# Designing a minibinder against a DUF1064 domain-containing protein

The target is a DUF1064 domain-containing protein.

Target sequence: MRANTLLALGRLKPGQMNKTETAYRDHLRALKAAGEVLDFRFEAITLKLAQDLRYTPDFFVLKPDGSIEFHEVKGSRAIFRDDAKAKCKMCAQLNQWATLIVVYPRRKKDGGGWEYETFEPSNLW

Starting binder: QNFEVEYEINRNINGYSIEIIYRMRDDDDDDDDDEDFLSRFLKALEKQAKKVYGPDVEITVSLL

The predicted pose of the binder on its target:
Amino acid sequence: MRANTLLALGRLKPGQMNKTETAYRDHLRALKAAGEVLDFRFEAITLKLAQDLRYTPDFFVLKPDGSIEFHEVKGSRAIFRDDAKAKCKMCAQLNQWATLIVVYPRRKKDGGGWEYETFEPSNLW
Amino acid sequence: QNFEVEYEINRNINGYSIEIIYRMRDDDDDDDDDEDFLSRFLKALEKQAKKVYGPDVEITVSLL
């Protein structure tokens, strides 16, 4: 219940992007135009982690080589708490046909762009 | 344009099965982009699932 409540009561309704997610979507658009991403969708795929626990990653991303990635956008590492990390680890373990990636904006004084943290099943356990 | 796709993997004595249930938004959107996305997703999922769970993985897709 609490995990579902946190997810269901998140910052925004489905179909709405916060500022960081919007910036990342624009980044993905550029990658798609450059041929480095074949397709992407915001909140398009919901993954069942347990009977009453579902998780919708921010972005589905299809790579040109056919691999599937899910990208979760966070405003900073400080707000990525232990319960959210546990969910990401569970997601990566249960859905090994895809790669779960958490994305953070890099501060402008640090060069800008994005930092990535990959959650892979073989490396988590 | 949103698909809402729910997906579940079950591990049982006979191997793995994957159930995909998808739901299109209730807008009257018929554009080709939705069909292209679903087709690409399902094709990619099948390919990746067979790599991970074996070529005999059973995949069922249902429109909700």
């Amino acid at each position: 219940m609490r995990a579902n409540t946190l997810l269901a009561l998140g910052r925004l309704k489905p179909g709405q992007m916060n500022k960081t997610e919007t910036a990342y979507r624009d980044h993905l658009r550029a990658l798609k135009a450059a041929g480095e991403v074949l397709d992407f969708r915001f909140e398009a795929i919901t993954l069942k982690l347990a009977q009453d626990l579902r998780y919708t990653p921010d972005f589905f991303v299809l790579k040109p080589d056919g691999s599937i990635e899910f990208h979760e956008v966070k405003g900073s590492r400080a707000i990525f708490r232990d319960d959210a990390k546990a969910k990401c680890k569970m997601c990566a373990q249960l859905n090994q046909w895809a790669t779960l990636i958490v994305v953070y904006p890099r501060r402008k004084k640090d060069g800008g762009g994005w930092e990535y943290e990959t959650f892979e099943p073989s490396n988590l356990w | 344009q949103n698909f809402e796709v729910e997906y579940e993997i079950n591990r049982n004595i006979n191997g793995y099965s994957i159930e995909i249930i998808y739901r299109m938004r209730d807008d009257d959107d018929d554009d080709d982009d939705d069909e292209d996305f679903l087709s690409r997703f399902l094709k990619a999922l099948e390919k990746q699932a067979k790599k991970v769970y074996g070529p005999d993985v059973e995949i069922t897709v249902s429109l909700l």

Every structure and binding outcome here is a computed prediction, not a measurement.

## Step 1: Position 45

Changing leucine 45 to isoleucine in the binder's helix is expected to hurt. Leu45 rests against the target's Trp97, and isoleucine keeps that contact while also reaching Ile68. The contacts don't explain the loss, though isoleucine's branch near the backbone may suit a helix less well. The starting design remains the incumbent, the best so far.

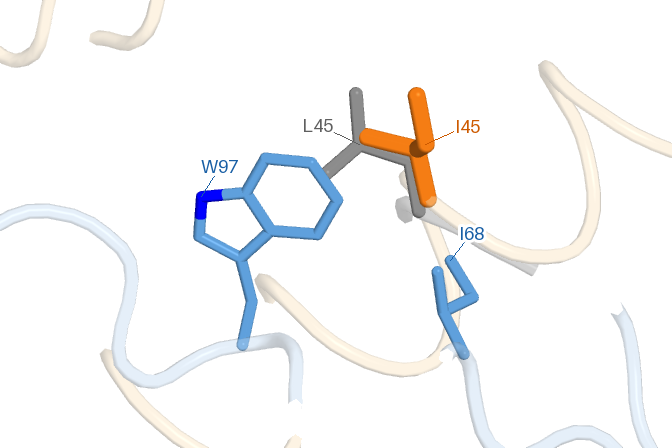
Leucine 45 to isoleucine beside Ile68 and Trp97, with the old side chain gray, the new one orange and target residues blue. The close-ups each come from a single predicted structure, whose polar contacts are dashed; a bond that most other predictions lack is treated as absent in the text.

## Step 2: Positions 6 and 44

Glutamate 6 to serine with alanine 44 to leucine is predicted to diminish binding. On the binder's first strand, serine gives up a salt bridge to the target's Arg54. In the helix, Ala44 touches the target's Ile68, while leucine also meets Leu62 and Gly66. The binder shifts, perhaps to make room, but either substitution could be responsible. Neither is kept.

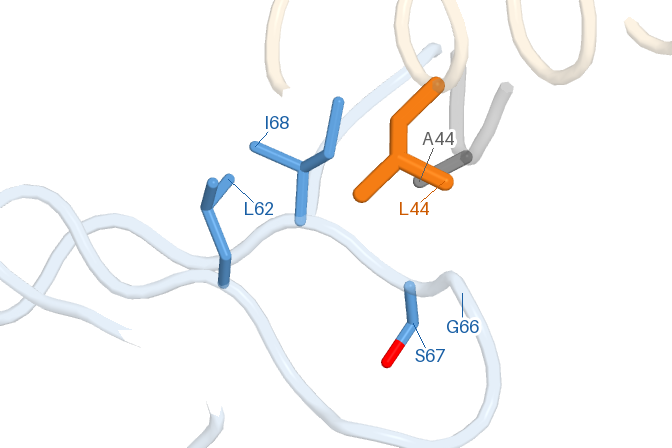
Alanine 44 to leucine, with the target's Leu62, Gly66, Ser67 and Ile68.

## Step 3: Position 40

Arginine 40 to methionine is predicted to be tolerated, with no real gain. The binder's Arg40 lies against the target's Leu62, and methionine adds Asp39 and Phe60. A flexible hydrocarbon stretch, which both side chains offer, may be enough at this helix position. The incumbent stays.

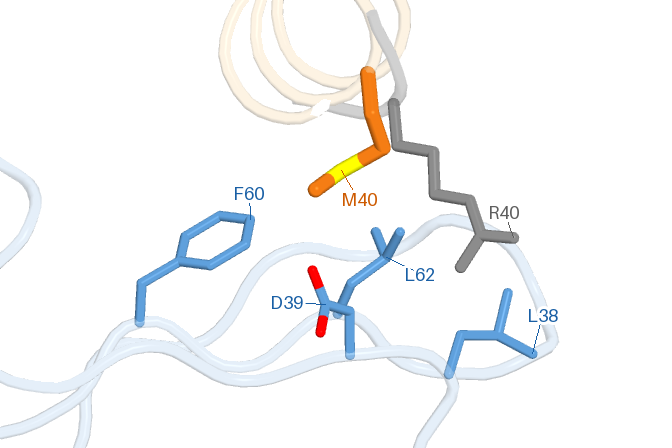
Arginine 40 to methionine near the target's Asp39, Phe60 and Leu62.

## Step 4: Position 48

With glutamine 48 changed to tyrosine, the design is expected to be a weaker binder. From the helix, Gln48 touches the target's Trp97 and hydrogen-bonds to the backbone of Gly66. Tyrosine lies against Gln96 and Trp97 but loses the bond, suggesting that a ring cannot make up for a well-placed amide. The substitution is dropped.

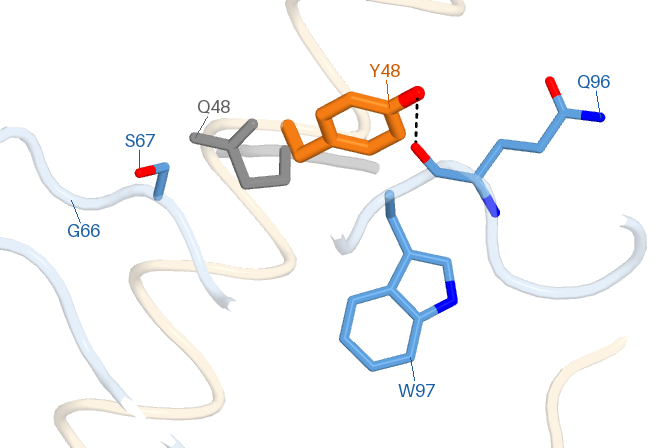
Glutamine 48 to tyrosine, with the target's Gly66, Ser67, Gln96 and Trp97.

## Step 5: Position 44

Alanine 44 to tryptophan is predicted to be damaging. Alanine sits against the target's Ile68, whereas the tryptophan variant cannot be placed on the target reliably. The large ring probably lacks room, and Ala44 stays.

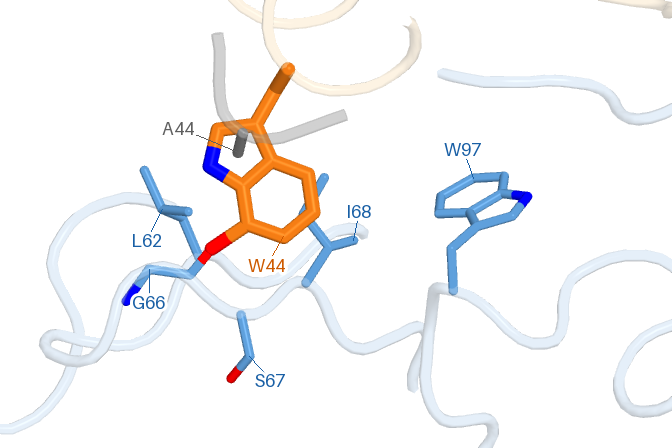
Alanine 44 to tryptophan, with target residues including Leu62, Ile68 and Trp97.

## Step 6: Position 6

Glutamate 6 to valine is expected to make little difference. The salt bridge to the target's Arg54 gives way to contact with Lys48. That bridge therefore seems dispensable, at least when its replacement favors strands, as valine does. The incumbent is unchanged.

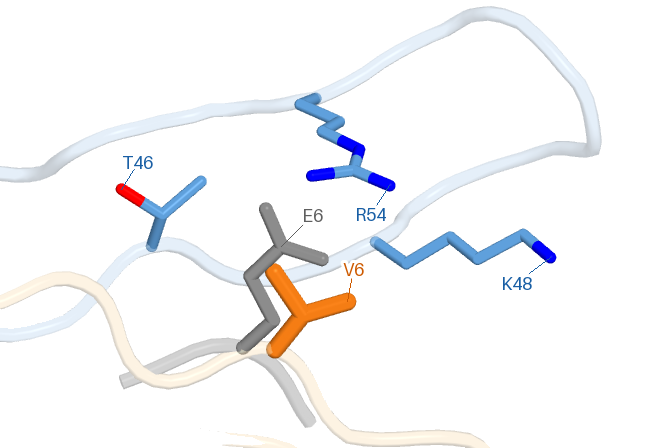
Glutamate 6 to valine near the target's Thr46, Lys48 and Arg54.

## Step 7: Positions 44 and 53

Together, alanine 44 to serine and tyrosine 53 to leucine are expected to hurt. Serine still touches the target's Ile68, but brings a polar hydroxyl to a greasy neighbor. Farther along the helix, leucine cannot make Tyr53's hydrogen bond to the backbone of the target's Leu94. Either cost could matter, and both substitutions are discarded.

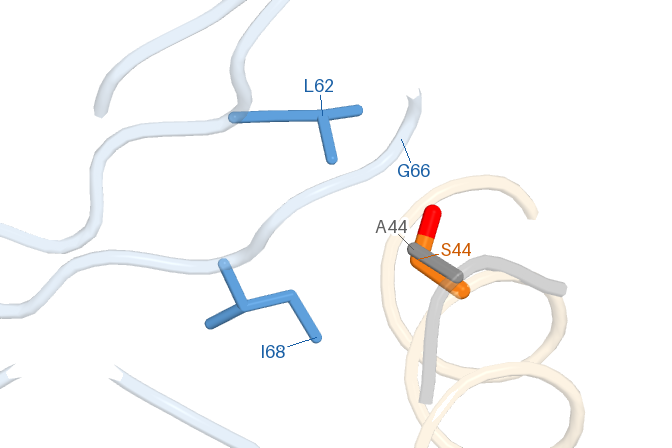
Alanine 44 to serine beside the target's Leu62, Gly66 and Ile68.

## Step 8: Positions 9 and 52

Isoleucine 9 to phenylalanine with valine 52 to glutamate is predicted to leave binding about level. On the binder's strand, Ile9 only grazes the target's Leu94, and phenylalanine finds no lasting partner. In the helix, glutamate touches the target's Gln96 just as valine does. Both positions look peripheral, and the incumbent holds.

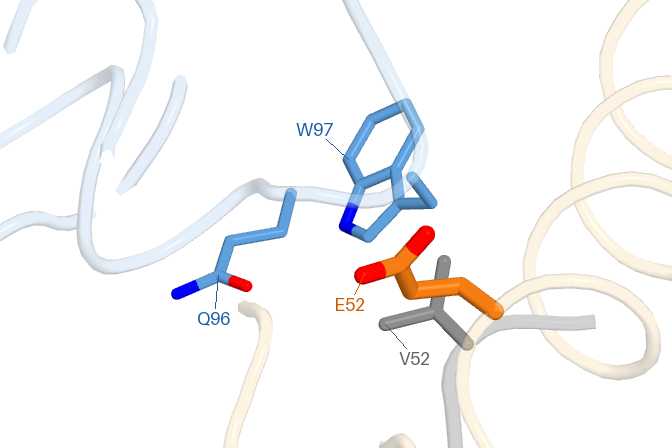
Valine 52 to glutamate near the target's Gln96 and Trp97.

## Step 9: Positions 7 and 49

Tyrosine 7 to valine with alanine 49 to isoleucine is predicted to boost binding greatly. On the binder's strand, Tyr7 touches the target's Leu47, Asn95 and Trp97, hydrogen-bonding to the latter two. Valine retains only the nonpolar contact with Trp97. In the helix, isoleucine settles against that same tryptophan, which Ala49 hardly reaches.

Shrinking one side chain while enlarging the other may give a snugger fit around Trp97 and let the strand sit better: the binder's Asn2 gains hydrogen bonds to the target's Thr46, and its Glu4 meets Arg54. Neither substitution can be credited alone. Both enter the new incumbent.

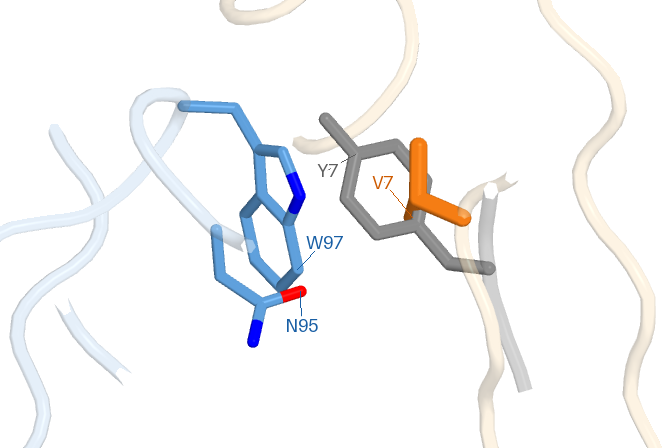
Tyrosine 7 to valine by the target's Asn95 and Trp97, with the old binder laid onto the new pose.

## Step 10: Positions 1 and 49

Glutamine 1 to alanine with isoleucine 49 to glutamine is expected to yield a weaker binder. The binder's first residue only brushes the target in either form. Gln49 still touches the target's Trp97, but a polar amide is plausibly a poorer partner for the ring than isoleucine. That is the likelier cause, though it is not isolated. Both are rejected.

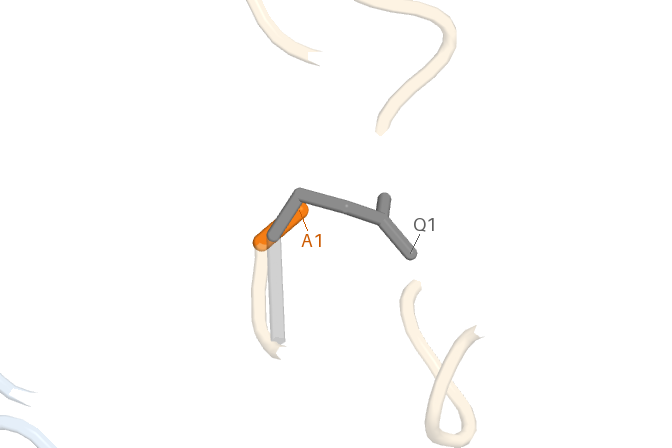
Glutamine 1 to alanine, with no target residue close enough to draw.

## Step 11: Positions 5 and 48

Valine 5 to methionine with glutamine 48 to leucine is predicted to be damaging. The backbone of the binder's Val5 pairs with the target's Thr46 and Lys48. Met5 pairs with Ala44 and Thr46 instead, so the strand has slipped along its partner. Leu48 touches the target's Ser67 and Ile68 but loses Trp97 and the Gly66 hydrogen bond. Either change might drive the shift, and the incumbent stands.

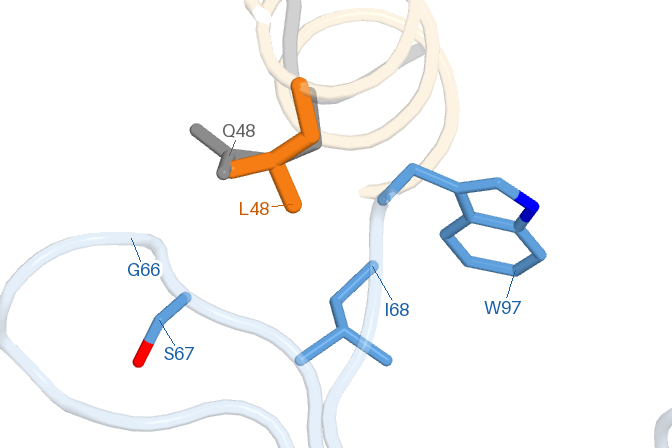
Glutamine 48 to leucine near the target's Gly66, Ser67, Ile68 and Trp97, with the old binder laid onto the new pose.

## Step 12: Position 8

Glutamate 8 to arginine is predicted to be advantageous. The binder's Glu8 forms a salt bridge with the target's Lys48 in the starting design, but has no stable partner in the incumbent. Arginine puts a positive charge near that lysine, which would ordinarily repel it, so the contacts do not explain the gain. Arg8 joins the incumbent.

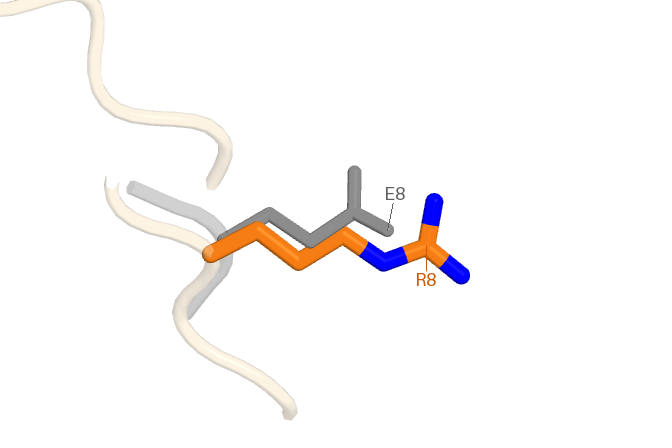
Glutamate 8 to arginine, with no target residue within drawing range.

## Step 13: Positions 40 and 45

Arginine 40 to methionine with leucine 45 to alanine is expected to be roughly neutral. The binder's Arg40 now forms a salt bridge with the target's Asp39 but also lies near its positive Arg41. Methionine trades both for nonpolar contact with Phe60 and Leu62, possibly an even exchange. Ala45 still touches the target's Trp97, suggesting that leucine's bulk is optional. Neither is adopted.

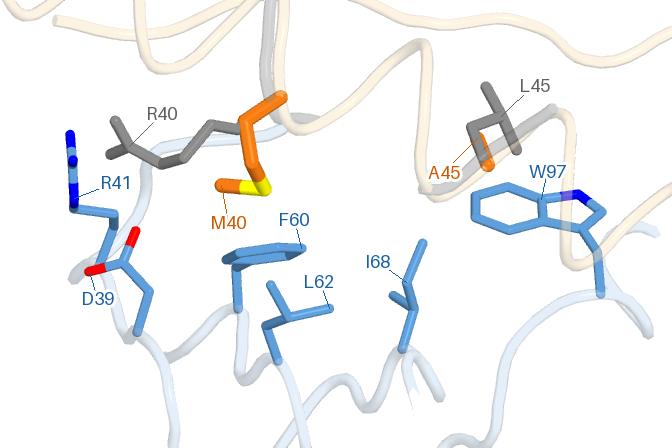
Arginine 40 to methionine and leucine 45 to alanine, with target residues including Asp39, Arg41, Phe60, Leu62 and Trp97.

## Step 14: Positions 2 and 41

Asparagine 2 to histidine with phenylalanine 41 to tyrosine is predicted to diminish binding sharply. Near the binder's tip, histidine swaps a hydrogen bond to the target's Glu43 backbone for one to Thr46. In the helix, Phe41 nestles among the target's Ile45, Phe60 and Trp97, while tyrosine exchanges Trp97 for Ile68. A hydroxyl in this hydrophobic patch is probably costly, although histidine may share the blame. Both are dropped.

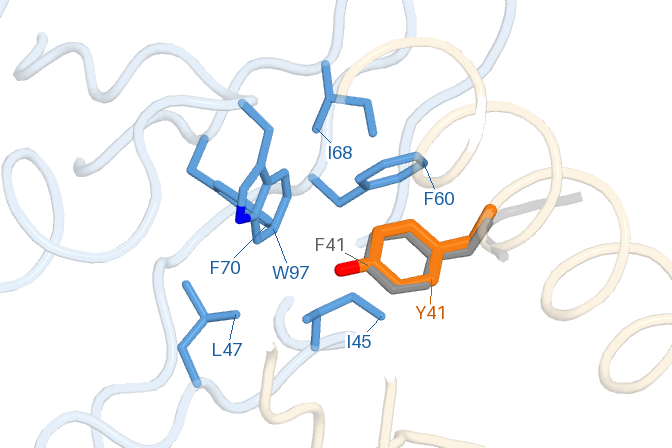
Phenylalanine 41 to tyrosine among target residues including Ile45, Phe60, Ile68 and Trp97.

## Step 15: Position 38

Leucine 38 to phenylalanine is predicted to be tolerated, without improvement. The binder's Leu38 makes no consistent target contact, and the ring reaches from the helix to the target's Ile45. The binder's Phe3, Phe37 and Phe41 already cover that residue, perhaps leaving little to gain. Leu38 stays.

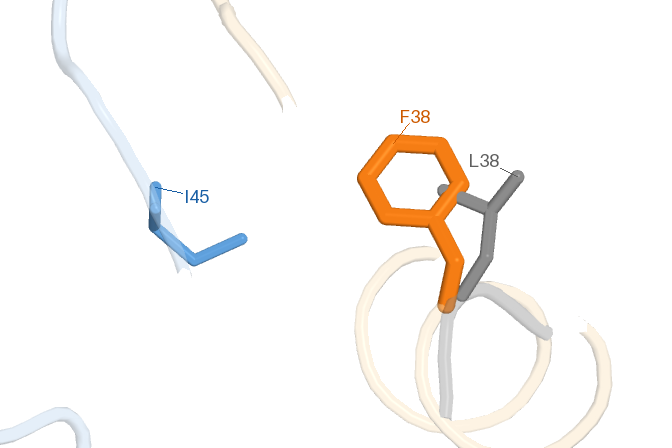
Leucine 38 to phenylalanine beside the target's Ile45.

## Step 16: Positions 3 and 25

Phenylalanine 3 to tyrosine with arginine 25 to isoleucine is expected neither to help nor to hurt. Tyr3 preserves the strand's backbone bonds to the target's Ala44 and Thr46. It loses contact with Ile45, which the binder's Val5 picks up, possibly compensating. In a binder loop, Arg25 has no regular partner, and isoleucine only skims the target's Thr46. The incumbent remains.

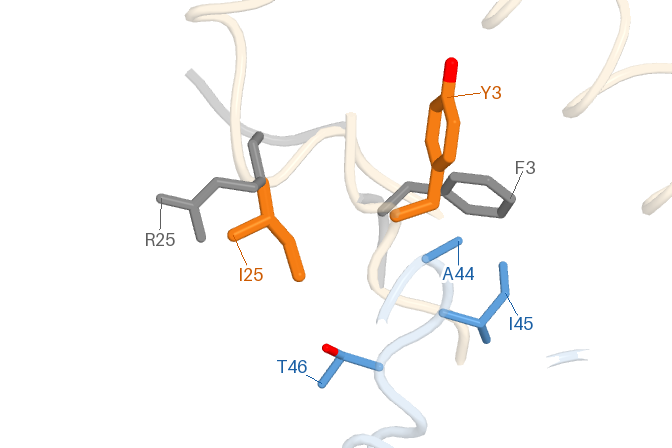
Phenylalanine 3 to tyrosine and arginine 25 to isoleucine, with the target's Ala44, Ile45 and Thr46.

## What the predictions favor

The best design comes from step 12 and carries tyrosine 7 to valine, glutamate 8 to arginine and alanine 49 to isoleucine. It is expected to be a much stronger binder than the start, and its interface is modelled with confidence.

Final binder: QNFEVEVRINRNINGYSIEIIYRMRDDDDDDDDDEDFLSRFLKALEKQIKKVYGPDVEITVSLL

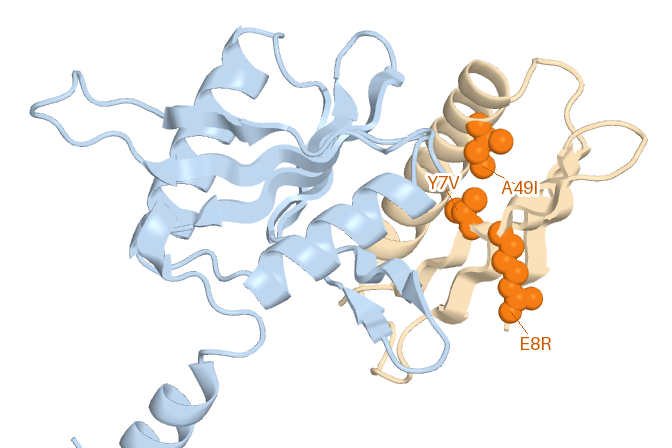
The final complex, with the target pale blue, the binder pale orange and side chains that differ from the start as orange spheres.

The predictions favor a binder strand paired with the target's backbone from Ala44 to Lys48, through positions 3 and 5. Alongside it, the binder's Glu4 and Glu6 form salt bridges with the target's Arg54 and Lys48. Arginine is favored over glutamate at binder position 8, for reasons that remain unclear.

The target's Ile45, Phe60 and Trp97 call for nonpolar partners: the binder's Phe37 and Phe41 over the first two, and Val7, Phe41, Leu45 and Ile49 around the tryptophan. The predictions also favor a small alanine at binder position 44, facing the target's Ile68, and glutamine at 48 to bond with its Gly66. Binder positions 38 and 40 allow more freedom.

Avoid bulk at binder position 44, isoleucine at 45 and replacements at 48 that lose the hydrogen bond. Added polarity at 41, 44 or 49, and methionine at 5, also appear in designs predicted to bind more weakly, though always alongside another substitution.